# Working through mutations in a minibinder against a Eubacteriales peptidase-domain protein

The surface this binder covers consists mainly of an N-terminal strand, the helix that follows it and a second strand, where hydrophobic side chains lie among glutamates and glutamines. It belongs to a peptidase S24/S26A/S26B/S26C domain-containing protein from Eubacteriales. Every structure and every change in binding described here comes from computation, not measurement.

Target sequence: MMEERTVILSLEELSPILNSLLEQGQTVTLQVTGTSMMPLWMHRRDQVVLEHCQEGSLKNGDIVLYRRENGQYVLHRIIKLYGRQMSLCGDAQSKLEKNVSTNAVIARVVKICRKGKWFSCDHRGYLLYVYLWGIMRPVRGKVLGIAGRIRSLKKSRK

Starting 65-residue minibinder: MSEFYFYLKIRFLDEDDDGKPRPGKLTLYQDKDFDGPLFEIVSESTALKIYRYLEKLGKIKFDEQ

Predicted structure:
């Protein structure tokens, strides 16, 4: 008798599985969740393709999946690399997460599916977005944070 | 703070050659509604490694021989 079982996993619990697949050279496609990378992508609407990357191949502007010291897994943009450390920030945020070790990186985003259309992270239009929105970092979090507070005041509580 | 959650469906092979679990196919979904798989693993050796990991986590119980 064939048996099926379903196991519910957090990203933390899934991480060794992802690492094994990525180390074998496979890519992994994930549907994104959360609001921290708005306006680039939107909760449960959009997807990303992750690929294993060596620490030495990381560059400013890359979006990486990394693990914080508290065990939380995050998709945020590298703002500045310095030595074996980096600063990261979500596109919807202004405040940097500083002094994150580059060895915490699990994978790098190489393709994005936005509103059903795929593009490479090497696409020139995307790179222009990264540059221009990056310049606005000091103020964009306040603007989006105000909009988010208004929106959350309208939401029902859970 | 964003949290990712996933549903891993494990299909076991029909023939147990010694009563041990034989995970033959693993299908990963990002939504409990199983809207479509993110990926599938059909390598039996890879599936077994993942099953053993899940067993260590207490997410699935090892069968008696």
């Amino acid at each position: 008798m064939m048996e099926e079982r379903t196991v519910i996993l957090s990203l933390e619990e899934l991480s060794p599985i992802l690492n094994s697949l990525l180390e074998q050279g496979q890519t992994v496609t994930l549907q994104v969740t959360g609001t921290s990378m708005m306006p680039l992508w939107m909760h449960r609407r959009d997807q990303v393709v992750l690929e294993h990357c060596q620490e030495g191949s990381l560059k400013n502007g890359d979006i990486v999946l990394y693990r914080r010291e508290n065990g939380q897994y995050v998709l945020h943009r590298i703002i500045k690399l310095y030595g074996r450390q980096m600063s990261l920030c979500g596109d919807a945020q202004s405040k940097l997460e500083k002094n994150v070790s580059t060895n915490a990186v699990i994978a790098r985003v190489v393709k994005i599916c936005r509103k059903g259309k795929w593009f490479s992270c090497d696409h020139r239009g995307y790179l222009l977005y990264v540059y221009l929105w990056g310049i606005m970092r000091p103020v964009r979090g306040k603007v989006l944070g105000i909009a988010g507070r208004i929106r959350s005041l309208k939401k029902s509580r859970k | 703070m964003s949290e990712f959650y996933f549903y891993l469906k494990i299909r076991f092979l029909d023939e147990d050659d010694d009563g041990k679990p034989r995970p033959g196919k693993l299908t990963l979904y990002q939504d409990k509604d199983f809207d479509g798989p993110l990926f599938e693993i059909v390598s039996e050796s890879t599936a077994l490694k993942i099953y053993r990991y899940l067993e260590k986590l207490g997410k699935i119980k090892f069968d008696e021989q």

Each candidate is made from the current lead, the best design so far, and compared with it. Residues are the binder's unless marked as the target's.

## M1->Y, F4->I, Q30->S and T46->L

Problem: I need a binder at least as good as the starting design. Is this candidate predicted to clear that bar?

Solution: Yes, it roughly matches it, and the start remains the current lead. In the helix, L46 gains packing against target L21 and Q24. The mutated loop residues, however, let go of target Q72, T33 and the backbone of Q31, so gains and losses may cancel.

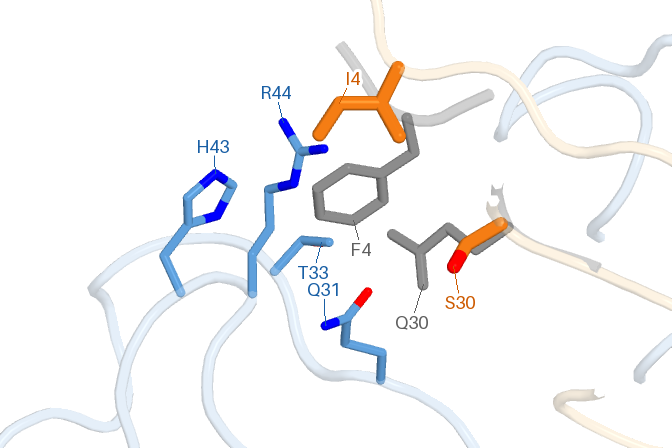
F4->I and Q30->S near target Q31 and T33, with the old binder laid onto the new pose, old side chains gray, new ones orange and target residues blue. Here and below, any dashes link polar atoms that lie close in one sampled model; the text counts only contacts that most of the models share.

## F39->H and K59->L

Problem: Is this pair predicted to strengthen or weaken binding?

Solution: Neither; predicted binding stays about the same. In the third strand, H39 trades packing against target L18, L21 and V28 for a hydrogen bond to target Q26. Loop residue L59 still touches target V7 but loses lysine's bonds to target I8 and E13. The contacts do not explain why this costs so little.

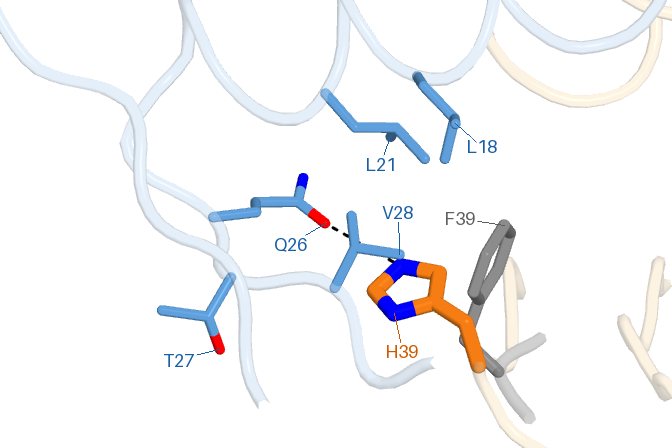
F39->H among target L18, L21, Q26 and V28.

## F4->M, L28->A, L38->M and I41->V

Problem: Say we engineer these mutations into the binder. Gain, loss or no real change?

Solution: A large predicted gain, making this the current lead. A28 gives up contact with target L14, while F39 now reaches target L14 and I17. M38 forms a backbone hydrogen bond with target T29, and E40 forms one to target Q26. M4 and V41 keep their predecessors' partners. The smaller A28 may let the third strand settle against the target, but no mutation can be credited alone.

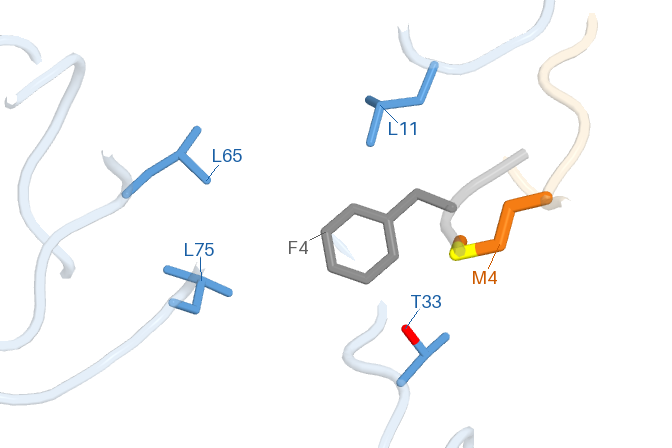
F4->M near target L11, T33, L65 and L75.

## L8->I and G36->F

Problem: Do these mutations make a better binder?

Solution: Yes, by prediction they do, and both carry forward. In the first strand, I8 keeps the backbone bond to target V7 and adds packing against target L9. In a loop, F36 rests against target Q31, where glycine has no lasting contact. Either could help by burying more surface.

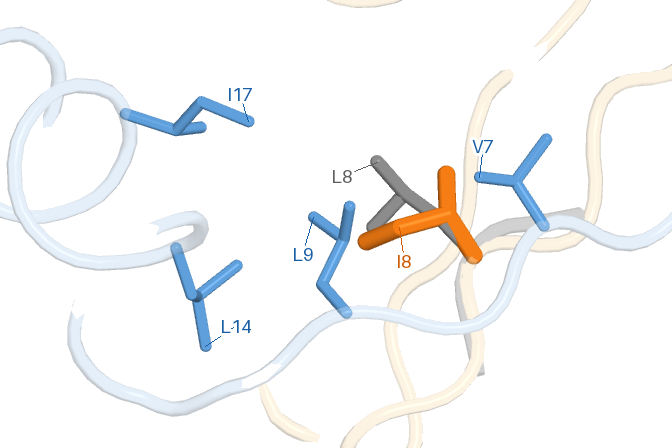
L8->I beside target V7, L9, L14 and I17.

## S2->N and I10->P

Problem: Is this candidate expected to be at least as good as the current lead?

Solution: No, it is predicted to fall far short. I10 pairs its backbone with target R5, but proline has no amide hydrogen to donate. That bond disappears, as does the one between F12 and target E3, suggesting that the paired strands come apart at this end. Position 2 has no stable contact before or after.

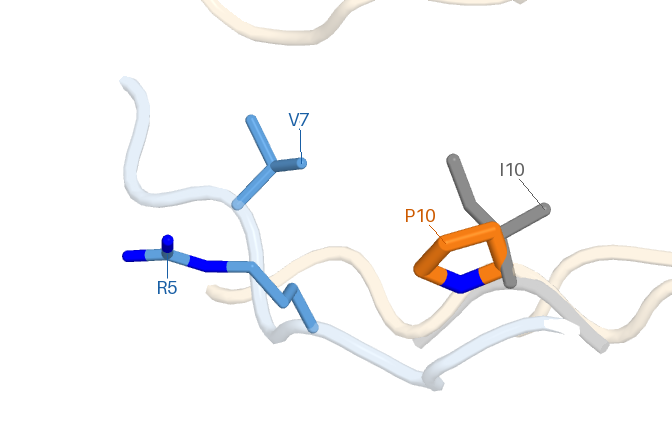
I10->P opposite target R5 and V7.

## F6->Y, I8->M, I50->L and Y53->Q

Problem: Should we expect this set to strengthen or weaken binding?

Solution: It is predicted to weaken it. Y6 and M8 preserve their strand contacts, and L50 adds target L21. In the helix, though, Q53 only grazes target I17, whereas tyrosine lies against target P16 and I17 and bonds to the backbone of target E13. Losing that ring is a plausible cause.

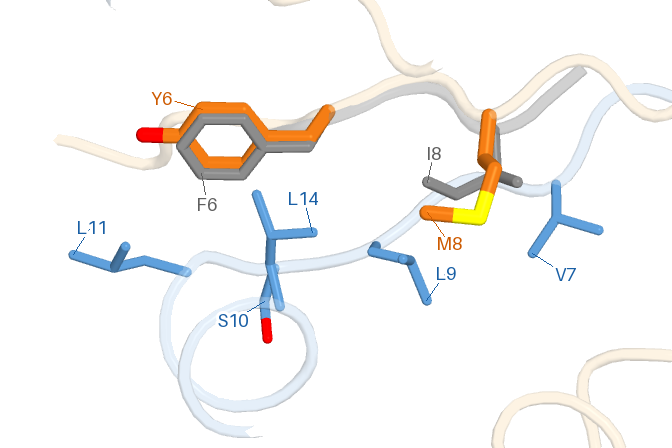
F6->Y and I8->M along target V7, L9, L11 and L14.

## I10->Q, R11->V, D14->S and P37->E

Problem: Suppose we build in these mutations. Gain, loss or no real change?

Solution: A large predicted loss. The candidate cannot be placed reliably on the target, so its contacts are unknown. In the current lead, I10 pairs with target R5 and R11 forms a salt bridge with target E4. Disturbing that strand may matter, but the cause is not isolated.

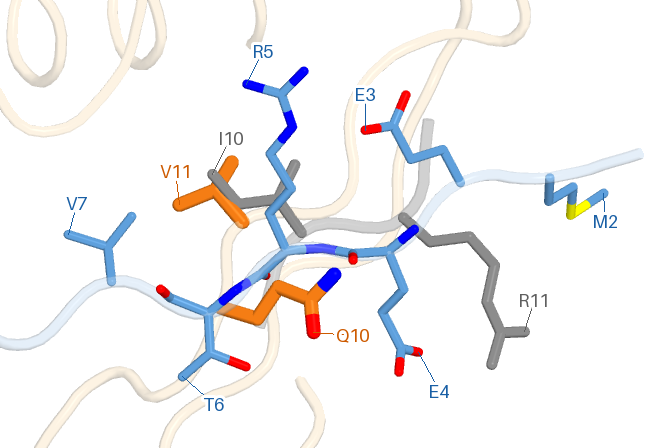
I10->Q and R11->V near target E4, R5 and V7, with the candidate laid onto the earlier design's pose.

## K9->R and L54->Y

Problem: Does this pair improve the binder?

Solution: No, the prediction is a worse one. R9 gains a salt bridge with target E4. In the helix, Y54 leaves target V7 and bonds to the backbone of target E13, while Y53 loses its own bond there and its contact with target P16. The larger ring may be displacing its neighbor.

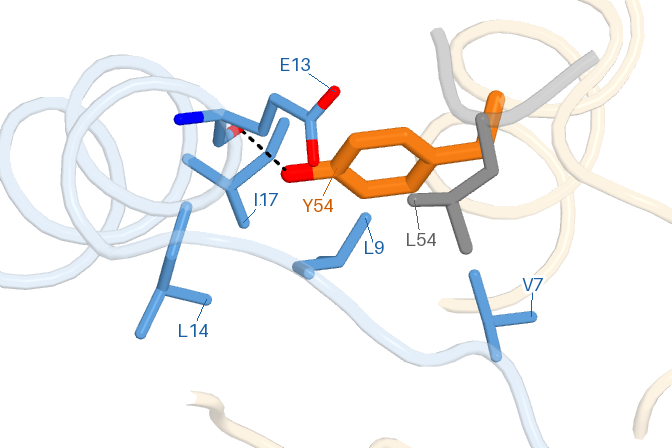
L54->Y among target V7, L9, E13 and I17.

## S2->N and R11->L

Problem: I need to match the current lead or beat it. Does this candidate qualify?

Solution: Yes, it is predicted to match the current lead, though it does not replace it. L11 still touches target M2 but loses the salt bridge with target E4, and N2 finds no steady partner. That salt bridge appears dispensable.

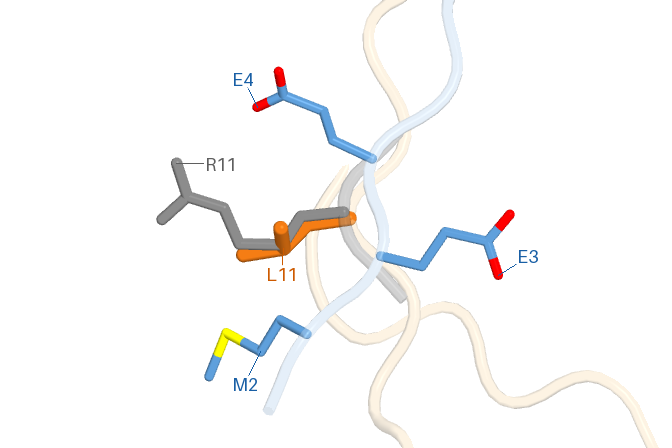
R11->L beside target M2, E3 and E4.

## I8->Q, F12->Y, L57->V and K59->Q

Problem: Are these mutations predicted to strengthen or weaken binding?

Solution: They are predicted to weaken it greatly, and no trustworthy pose emerges. Q8 puts a polar group where isoleucine meets target L9, and Q59 removes the charge that pairs with target E13. Either could contribute, as could the other mutations.

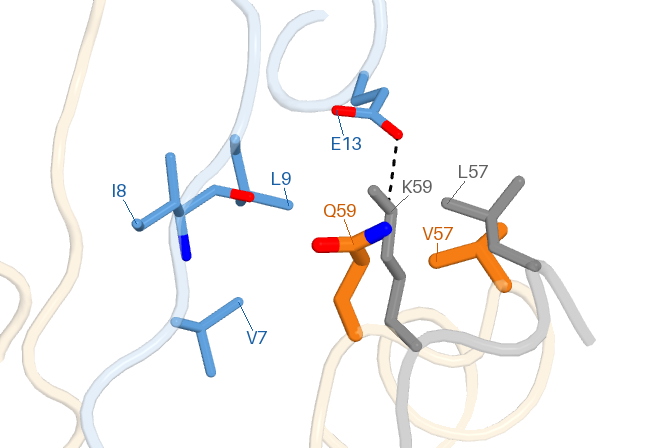
K59->Q and L57->V near target V7, I8, L9 and E13.

## I8->F, F36->H, M38->Q and L54->K

Problem: Say we introduce this set. Gain, loss or no real change?

Solution: A large computed loss, with no dependable pose to inspect. In the current lead, M38 touches target L14 and V28, and L54 touches target V7 and L9. Polar or charged replacements probably suit these hydrophobic patches poorly, and F8 may crowd its site.

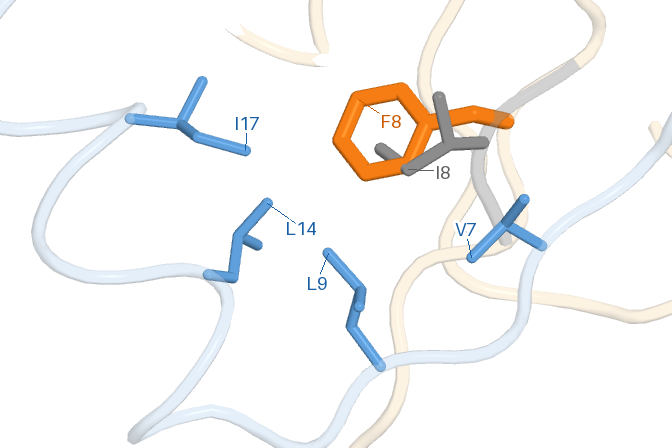
I8->F near target V7, L9, L14 and I17, with the candidate laid onto the earlier design's pose.

## S2->N and D14->P

Problem: Do these loop mutations make a better binder?

Solution: No, it is predicted to be about the same. N2 brushes target L11, Q72 and Y73, and P14, like aspartate, hardly reaches target M1. Proline seems tolerable here, beyond the paired strand.

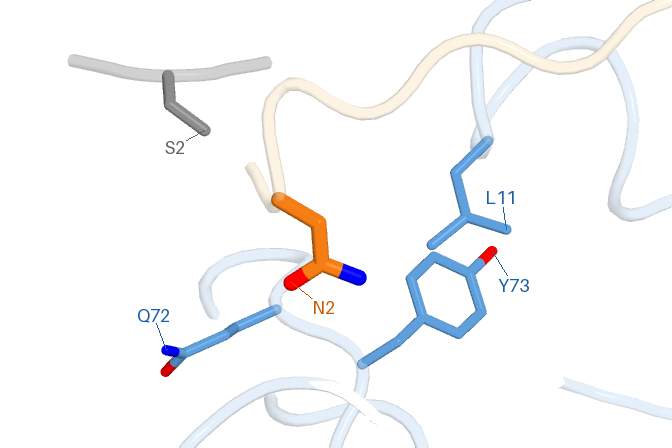
S2->N near target L11, Q72 and Y73, with the old binder laid onto the new pose.

## M4->L and Q30->I

Problem: The current lead sets the bar. Does this candidate clear it?

Solution: No, its predicted binding falls far short. Loop residue Q30 touches target L30 and Q31 and bonds to the latter's backbone, while I30 keeps only the packing against target Q31. M38 also loses target V28, and position 4 stays marginal. The lost bond may contribute, but the earlier candidate containing Q30->S loses it without a net penalty, so context probably matters.

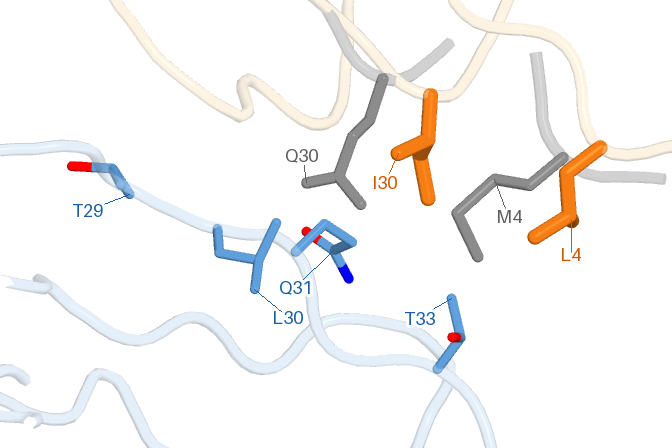
Q30->I and M4->L near target T29, L30, Q31 and T33.

## Q30->A, F36->D, M38->I and E40->Q

Problem: Is this combination predicted to strengthen or weaken binding?

Solution: It is predicted to weaken it sharply. A30 and D36 both lose hold of target Q31. I38 touches target T29 but forfeits the backbone bond there and the packing against target L14 and V28. Q40 retains the bond to target Q26. Together, the mutations seem to loosen the grip on the target's second strand.

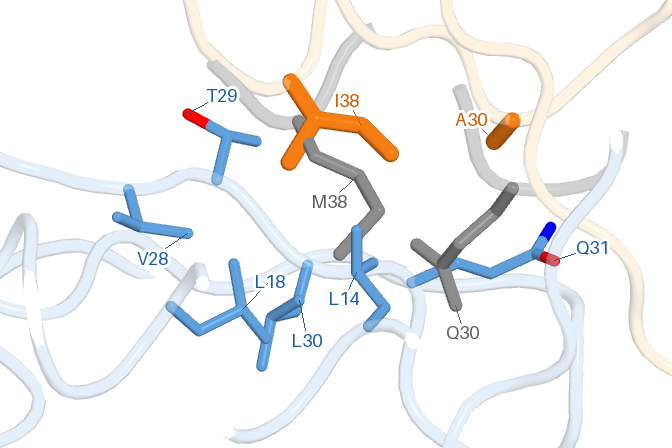
M38->I and Q30->A near target L14, V28, T29 and Q31.

## S2->N and Y5->E

Problem: Say we engineer in this pair. Gain, loss or no real change?

Solution: A predicted gain, and the candidate becomes the current lead. N2 now lies against target Q72 and Y73 and bonds to the latter's backbone, while M1 gains a backbone hydrogen bond to target T33. E5 touches target I8, as tyrosine does. Earlier candidates with S2->N show no gain, so E5 or the combination may reposition the binder's N-terminus.

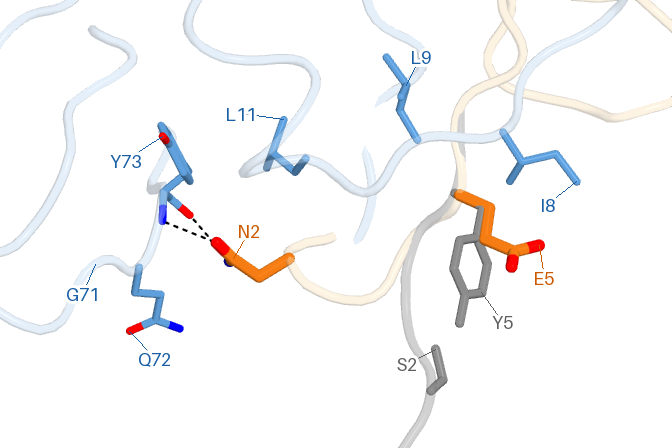
S2->N and Y5->E near target I8, Q72 and Y73, with the old binder laid onto the new pose.

## R11->A, D14->P, M38->V and E64->P

Problem: Does this set make a better binder?

Solution: No, predicted binding is essentially no different. A11 loses the salt bridge with target E4, P14 loses a hydrogen bond to target M1, and position 64 stays off the interface. V38 shifts its packing to target L30 but keeps the backbone bond with target T29, which may explain why it is tolerated.

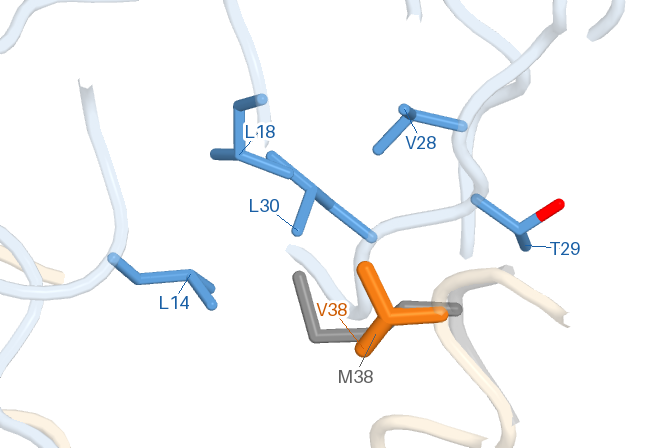
M38->V near target L14, V28, T29 and L30.

## I10->P and I60->V

Problem: I need a binder no worse than the current lead. Is this one?

Solution: No, it is predicted to fall short. P10 touches target R5 without the backbone bond, and F12 again loses its pairing with target E3. The shorter loop residue V60 also draws back from target R5 and V7. Broken strand pairing is the likely common thread with the earlier I10->P candidate.

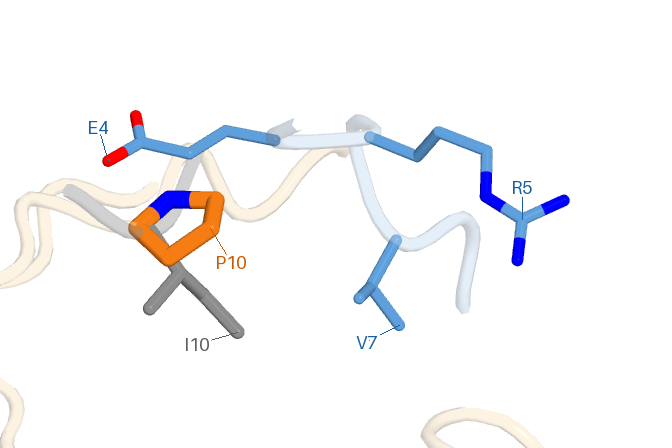
I10->P beside target E4, R5 and V7.

## I10->P and R11->L

Problem: Is this pair expected to strengthen or weaken binding?

Solution: It is predicted to weaken it. The backbone bonds to target R5 and E3 vanish, and L11 has no lasting contact with target M2 or E4. Since R11->L is tolerated alongside S2->N, proline is the likelier cause.

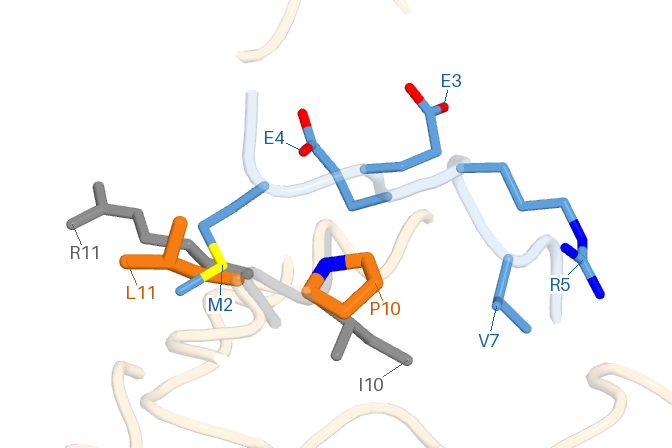
I10->P and R11->L along target M2, E3, E4, R5 and V7.

## The final design

The best design overall is the candidate that adds S2->N and Y5->E to the inherited F4->M, L8->I, L28->A, G36->F, L38->M and I41->V. It is predicted to bind far better than the start, with a confidently modelled interface.

Final sequence: MNEMEFYIKIRFLDEDDDGKPRPGKLTAYQDKDFDFPMFEVVSESTALKIYRYLEKLGKIKFDEQ

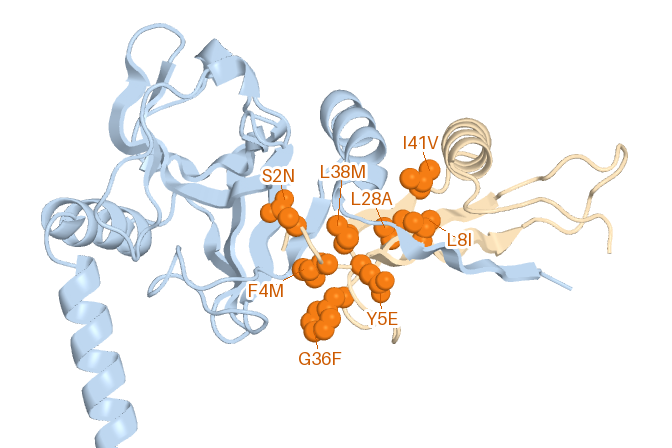
The whole final complex, with the target pale blue, the binder pale orange and side chains that differ from the start as orange spheres.

## What this target wants from a binder

The predictions favor backbone pairing along both target strands: F6, I8, I10 and F12 with target L9, V7, R5 and E3, and M38 with target T29. Between these strands, they favor hydrophobic side chains at binder positions 8, 38 and 54, and tyrosine at 53 against the target helix. F39 covers that helix too, although one candidate tolerates histidine there. At the edges, the favored design places Q30 and F36 against target Q31, and N2, accompanied by E5, against target Q72 and Y73. Positions 11 and 14 appear flexible in what they accept.

The clearest thing to avoid is proline at position 10, since every candidate carrying it is predicted to bind worse. More tentatively, because the mutations come in groups, the predictions disfavor polar residues at 8 and 38, lysine or tyrosine at 54, and giving up Y53 or the contacts around target Q31.